Researcher: The target is a DUF5655 domain-containing protein from Microbacterium, possibly just one domain: MVGMDAQSLFPGPLETVYCALREHVLALDDGVIEEFKKTQVSFGLARKFVWLTPLTKTNALLVIDLWHQHEDPMVRTVIRYRPDKFTHQIEVRTADEIDEVSRLGWLEEAAAWGRNDRPNDAGS

The starting design is a 68-residue minibinder: NEAYADYVARKMAEIIEDQFEQEYGEVSVEVLPKERISDDTFLYDLAVYDKNGNVVDYIKLPVPLEEQ

Where do they meet?

Modeller: The binder's first helix lies across target strands bearing Trp51, Val63 and Tyr81, near loops carrying Lys37 and Lys48. Its fourth strand meets target Arg76 and Ile79. All structures and outcomes here, however plausible, are computed rather than measured.

Researcher: What happens with p.Lys11Phe and p.Asp18Tyr in that helix? Lys11 hydrogen-bonds to target Thr53 and Pro54's backbone. Asp18 forms salt bridges with target Lys37 and Lys48 and hydrogen-bonds to Trp51.

Modeller: The pair is predicted to destabilize the complex strongly. Phe11 lies against target Trp51 and its neighbours, and Tyr18 meets Lys48 and Trp51. Losing the salt bridges may outweigh the added packing, but the replacements' effects are inseparable.

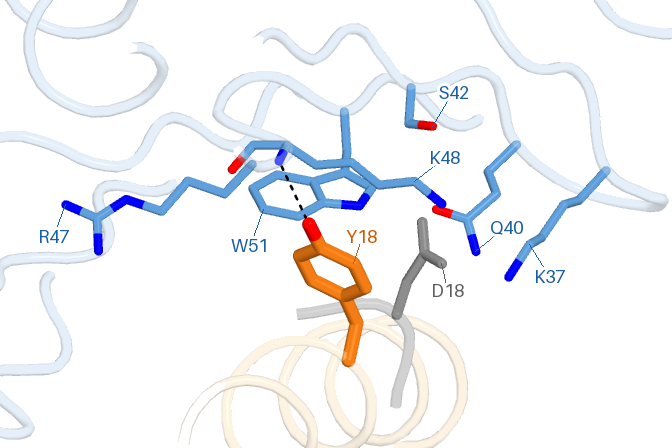
Replacement p.Asp18Tyr near target Lys37, Lys48 and Trp51, with the old side chain gray, the new orange and target residues blue. Throughout, dashed lines are the polar contacts of just the one model drawn; some don't hold up in repeat predictions, and the text doesn't count them.

Researcher: And p.Asp18Phe with p.Leu61Tyr? Asp18 has its lysine partners, while the binder's Leu61, in the fourth strand, touches target Ile79.

Modeller: This variant is predicted to destabilize the complex severely. No reliable binding arrangement emerges, and either lost charge or added bulk could be responsible.

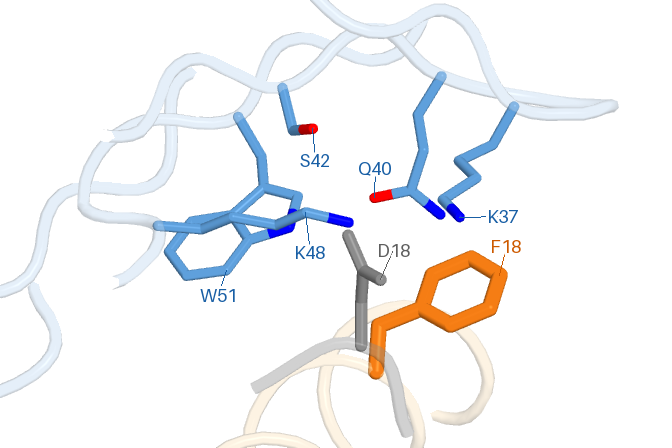
Replacement p.Asp18Phe beside target Lys37, Lys48 and Trp51.

Researcher: What about p.Glu14Asp and p.Phe20Ile? In the helix, Glu14 hydrogen-bonds to target Thr39 and Phe20 rests on target Tyr81.

Modeller: Predicted stability is essentially unchanged, so the starting sequence remains the working design. The shorter Asp14 still reaches Thr39, while Ile20 has no consistent partner. A new salt bridge from binder Glu23 to target Lys85 may compensate.

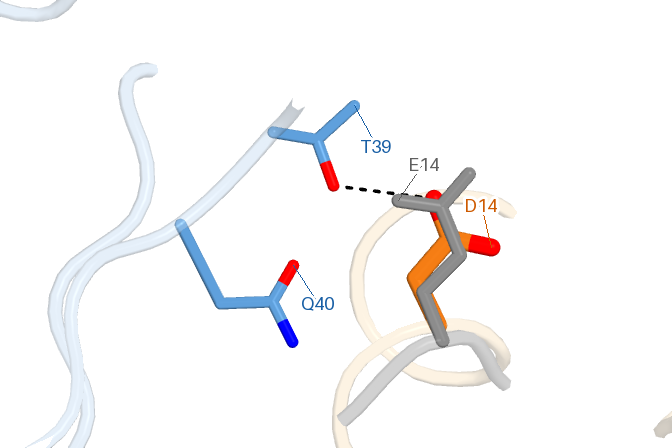
Replacement p.Glu14Asp near target Thr39 and Gln40.

Researcher: Take p.Met12Gln with p.Asp18Trp. Helix residue Met12 touches target Leu61, Val63 and Gln89, and Asp18 pairs with the lysines.

Modeller: Together they are predicted to destabilize the complex greatly. The binder's placement becomes uncertain. A polar amide on a greasy patch and a large ring replacing an acid are both suspects.

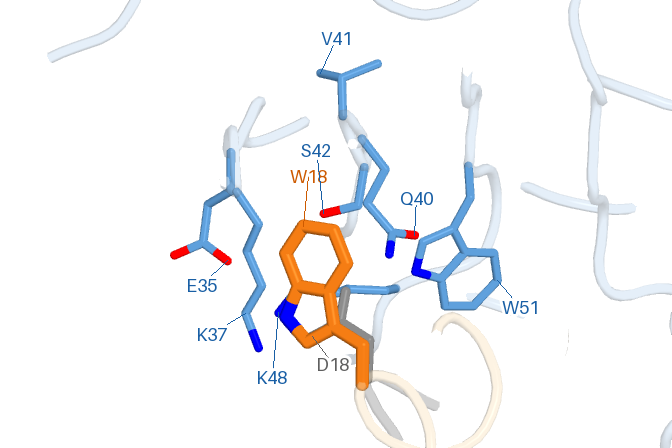
Replacement p.Asp18Trp among target Lys37, Lys48 and Trp51.

Researcher: How does p.Gln19Leu fare? From the helix, Gln19 contacts target Trp51 and hydrogen-bonds to Asp65, Tyr81 and Thr87.

Modeller: It is predicted to destabilize the complex sharply. Leucine packs against target Trp51, Tyr81 and Lys85 but lacks glutamine's amide, probably leaving the polar partners unsatisfied.

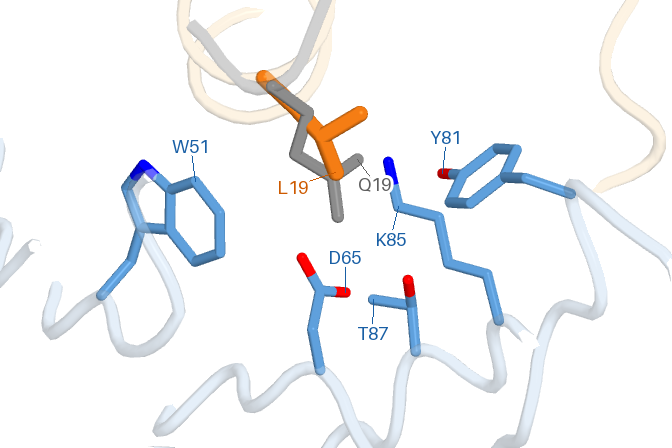
Replacement p.Gln19Leu with target Trp51, Asp65, Tyr81 and Thr87.

Researcher: And p.Asp18Tyr with p.Pro64Lys? Asp18 bridges the lysines, while strand residue Pro64 meets target Arg76 through packing and a backbone hydrogen bond.

Modeller: The combination is predicted to destabilize the complex heavily, with no dependable bound structure. Lys64 could repel Arg76, but the missing acid could equally matter.

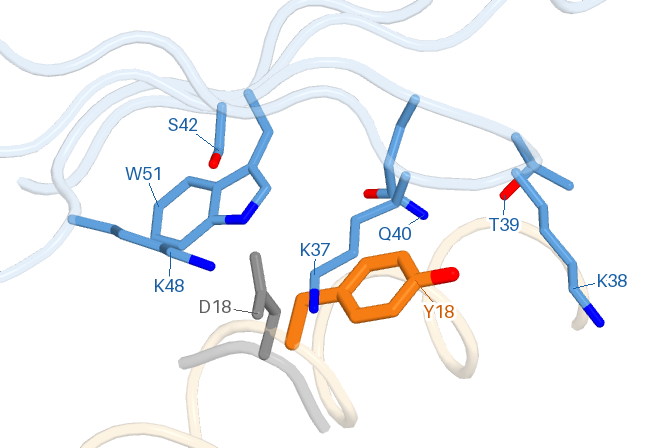
Replacement p.Asp18Tyr near target Lys37, Gln40 and Lys48.

Researcher: What does p.Gln22Glu do? Further along the helix, Gln22 leans on target Arg47.

Modeller: It is predicted to leave stability about the same and is not kept. Glu22 retains that contact and hydrogen-bonds to target Lys48's backbone, but forms no salt bridge, perhaps explaining why the charge adds little.

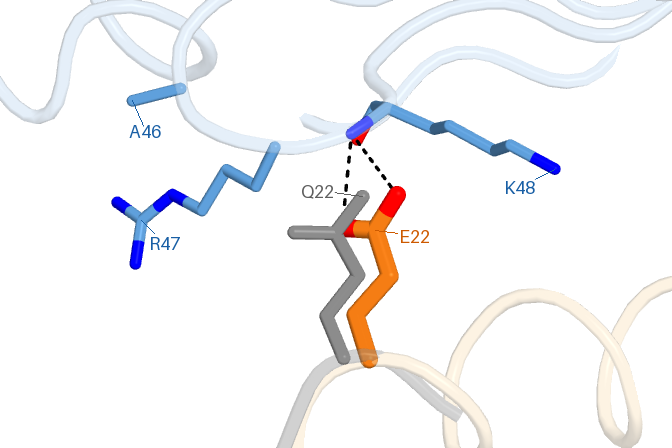
Replacement p.Gln22Glu beside target Arg47 and Lys48.

Researcher: Consider p.Phe20His, changing the ring against target Tyr81.

Modeller: This is predicted to stabilize the complex and becomes the working design. His20 still touches Tyr81, while the binder's tail gains contacts, Glu67 with target Arg93 and Gln68 with target Glu91. A more polar ring may suit this spot, though the contacts don't establish why.

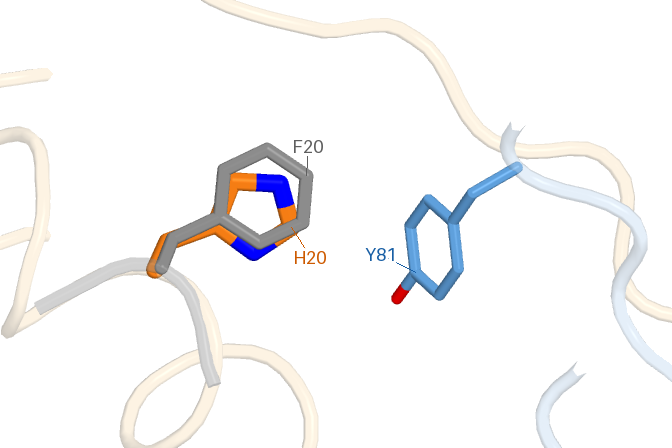
Replacement p.Phe20His next to target Tyr81.

Researcher: What about p.Met12Phe with p.Glu67Thr? Met12 covers target Leu61, Val63 and Gln89. Glu67 forms a salt bridge with target Arg93, though near the like-charged Glu91.

Modeller: They are predicted to destabilize the complex substantially. Phe12 leaves target Leu61 and reaches Ile79 and Thr87, while Thr67 merely grazes Arg76 and binder Gln68 loses contacts. Either the bulky ring or the loosened tail could be responsible.

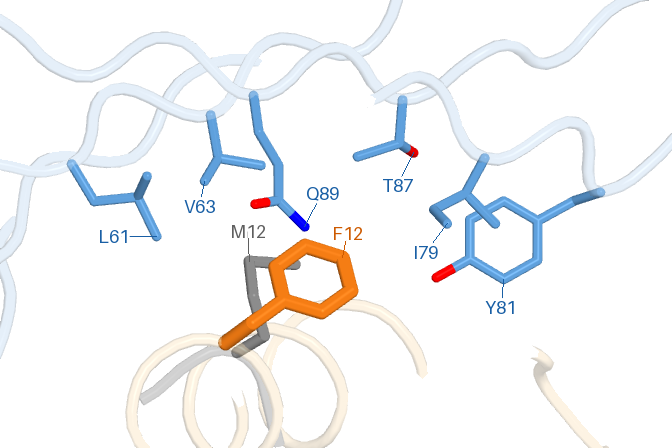
Replacement p.Met12Phe among target Val63, Ile79, Thr87 and Gln89.

Researcher: And p.Gln68Glu? This terminal glutamine touches target Arg76 and Glu91, with backbone hydrogen bonds to Glu91 and Arg93.

Modeller: It is predicted to destabilize the complex. Glu68 only brushes Arg93, and binder Glu67 loses its salt bridge. Repulsion from target Glu91 may displace the tail.

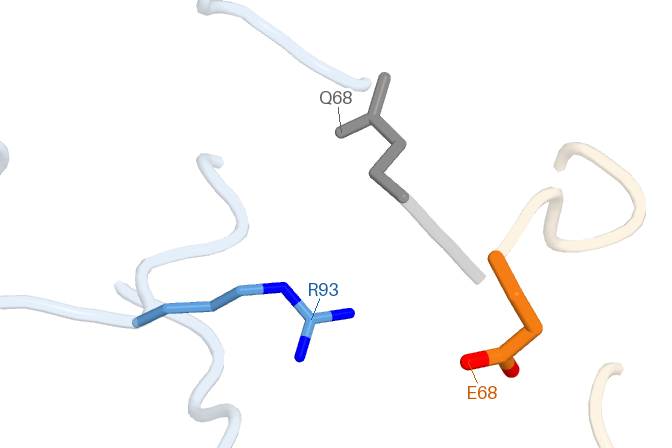
Replacement p.Gln68Glu near target Arg93, with the old binder laid onto the new pose.

Researcher: How about p.Ile15Leu? In mid-helix, Ile15 sits against target Trp51, Thr53 and Val63.

Modeller: Little change in stability is predicted, and isoleucine stays. Leucine loses Thr53 but keeps Trp51 and Val63, suggesting that a similarly sized hydrocarbon suffices.

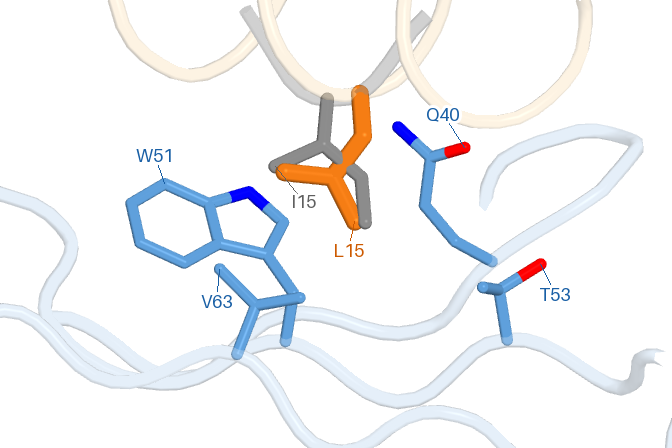
Replacement p.Ile15Leu with target Trp51, Thr53 and Val63.

Researcher: What of p.Met12His, where methionine meets target Leu61, Val63 and Gln89?

Modeller: Predicted stability holds roughly level, so Met12 remains. Histidine touches Val63 and hydrogen-bonds to Gln89, while binder Val8 now covers target Leu61. These gains may offset lost tail contacts.

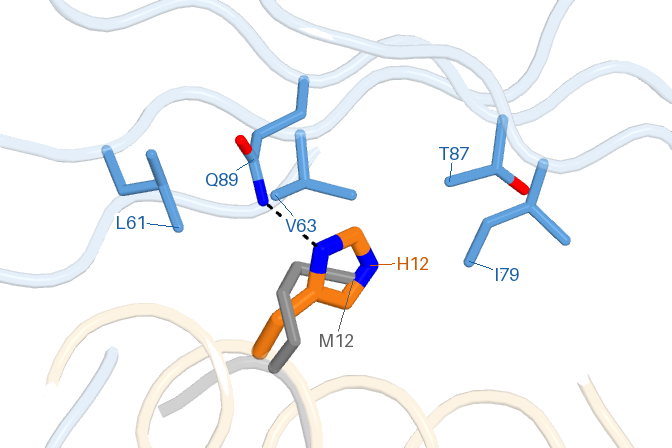
Replacement p.Met12His near target Leu61, Val63 and Gln89.

Researcher: And p.Ile15Tyr, at the contact with target Trp51, Thr53 and Val63?

Modeller: Tyrosine is predicted to destabilize the complex markedly. It hydrogen-bonds to target Asp65 and Thr87, but binder Gln19 loses those same partners and His20 leaves target Tyr81. The larger side chain apparently disrupts its neighbours' interactions.

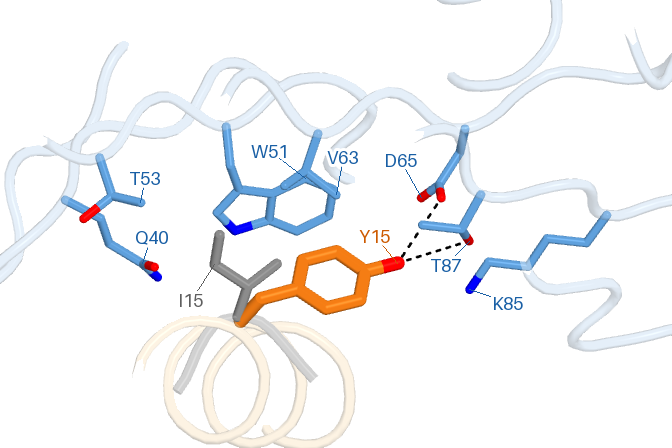
Replacement p.Ile15Tyr among target Trp51, Val63, Asp65 and Thr87.

Researcher: What follows from p.Met12Glu, facing target Leu61, Val63 and Gln89?

Modeller: The replacement is predicted to destabilize the complex severely, and no trustworthy pose results. Since histidine is tolerated, the likely problem is burying a negative charge against hydrophobic residues.

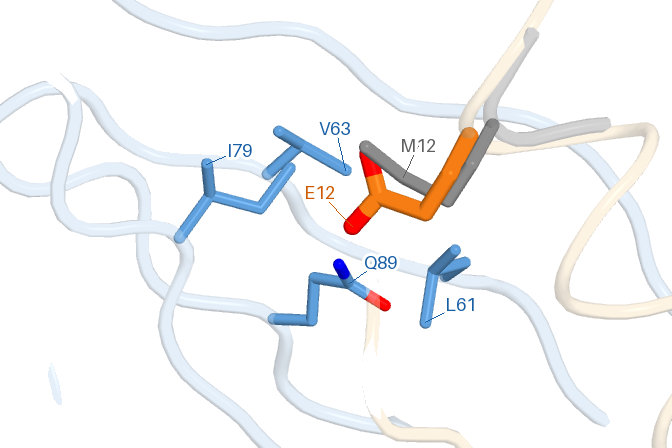
Replacement p.Met12Glu near target Leu61, Val63 and Gln89, with the variant laid onto the earlier design's pose.

Researcher: And p.Ile15Lys, replacing the side chain against target Trp51, Thr53 and Val63?

Modeller: Lysine is predicted to destabilize the complex greatly. The binding geometry is unresolved, but stripping water from a charged amine would probably be costly on this largely nonpolar patch.

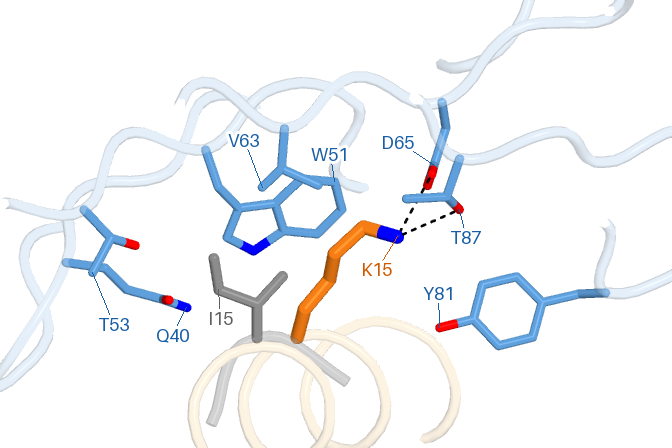
Replacement p.Ile15Lys near target Trp51, Thr53 and Val63.

Researcher: What about p.Ile16Tyr? This helix isoleucine packs against target Ile79.

Modeller: It is predicted to destabilize the complex strongly. Tyr16 hardly reaches Ile79, and backbone hydrogen bonds disappear between binder Pro62 and target Thr77, and binder Gln68 and target Glu91. The ring may fit poorly and shift the strand and tail.

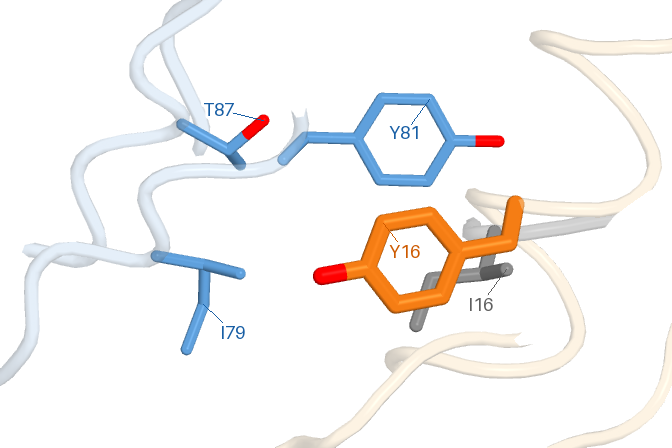
Replacement p.Ile16Tyr beside target Ile79, Tyr81 and Thr87.

Researcher: Consider p.Lys11Arg. Lys11 hydrogen-bonds to target Thr53 and Pro54's backbone, and touches Leu55.

Modeller: Arginine is predicted to stabilize the complex and joins the working design. It lies against target Thr39 and Leu55, without lysine's hydrogen bonds. Its broad, flat tip may cover this surface better, though the contacts leave the gain largely unexplained.

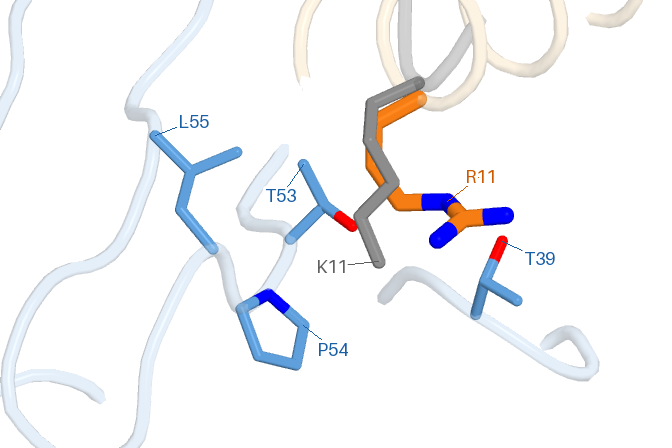
Replacement p.Lys11Arg among target Thr39, Thr53, Pro54 and Leu55.

Researcher: And p.Gln22Ser with p.Glu26Thr? Gln22 now touches target Arg47 and Lys48, hydrogen-bonding to the latter's backbone. Glu26, in a loop, has no lasting target contact.

Modeller: This variant is predicted to stabilize the complex, and both replacements carry forward. Ser22 just skims Arg47, Thr26 has no regular partner, and binder Gln68 gains contact with target Arg76. That hardly explains the improvement, and neither replacement can be credited alone.

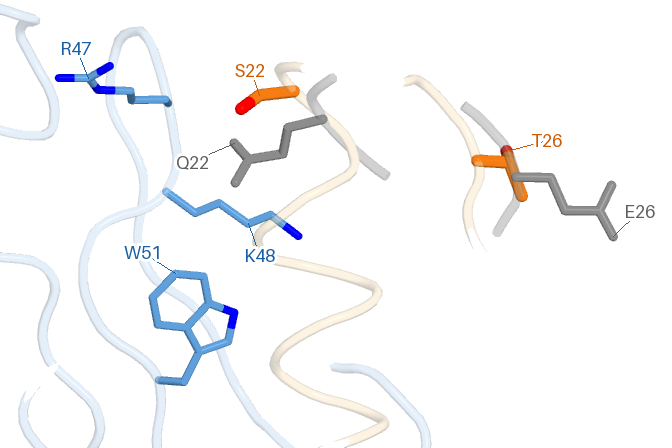
Replacements p.Gln22Ser and p.Glu26Thr, with target Arg47, Lys48 and Trp51.

Researcher: What does p.Asp18Tyr do alone? Asp18 still pairs with target Lys37 and Lys48 and hydrogen-bonds to Trp51, despite lying near the acidic Glu35.

Modeller: It is predicted to destabilize the complex sharply. Tyr18 only packs against Lys37, and binder Glu21 also loses its salt bridge to that lysine. The acid's pairings apparently outweigh any repulsion from Glu35, consistent with every variant placing an aromatic residue here.

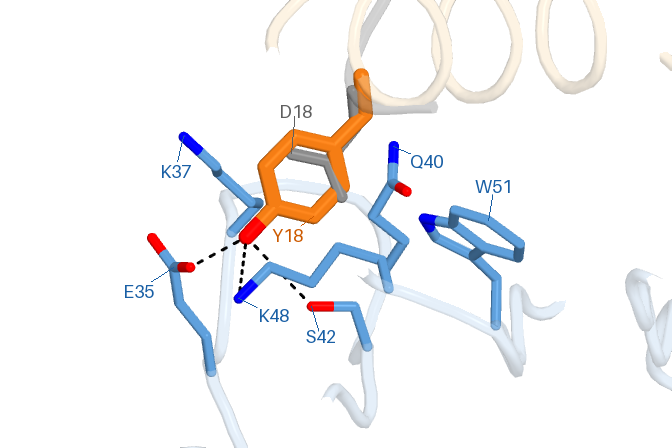
Replacement p.Asp18Tyr among target Glu35, Lys37, Lys48 and Trp51.

Researcher: Which design comes out best overall?

Modeller: The working design with p.Lys11Arg, p.Phe20His, p.Gln22Ser and p.Glu26Thr. These are predicted to stabilize the complex greatly relative to the start, with a confidently modelled interface. Its sequence is: NEAYADYVARRMAEIIEDQHESEYGTVSVEVLPKERISDDTFLYDLAVYDKNGNVVDYIKLPVPLEEQ

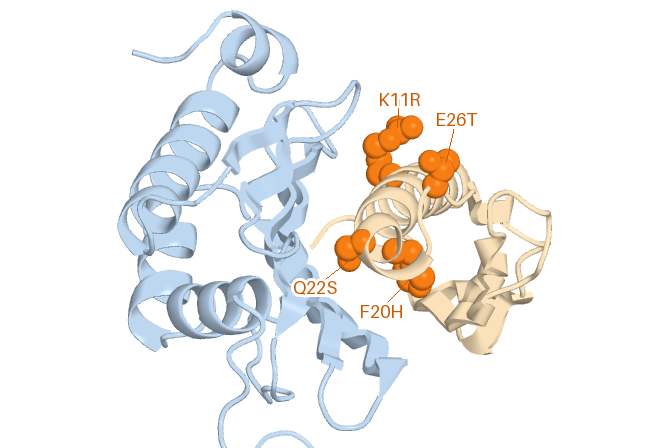
The final complex, with the target pale blue, the binder pale orange and side chains differing from the start as orange spheres.

Researcher: What does this target want from a binder?

Modeller: The predictions favor a helix with a hydrophobic centre and matched polar neighbours. Binder position 15 suits isoleucine or leucine against target Trp51 and Val63, position 16 isoleucine, and position 12 methionine or histidine. Asp18 supplies the charge for target Lys37 and Lys48, and Gln19 the amide for target Asp65, Tyr81 and Thr87.

Around that centre, they favor Arg11, His20, and Ser22 together with Thr26, for less certain reasons. The fourth strand's contacts with target Arg76 and Ile79 persist in the best design, as does a tail with Glu67 at target Arg93 and neutral Gln68 at target Glu91.

The predictions argue against glutamate at binder positions 12 and 68, lysine at 15, tyrosine at 15 or 16, and trading the polar groups at 18 or 19 for hydrophobic packing.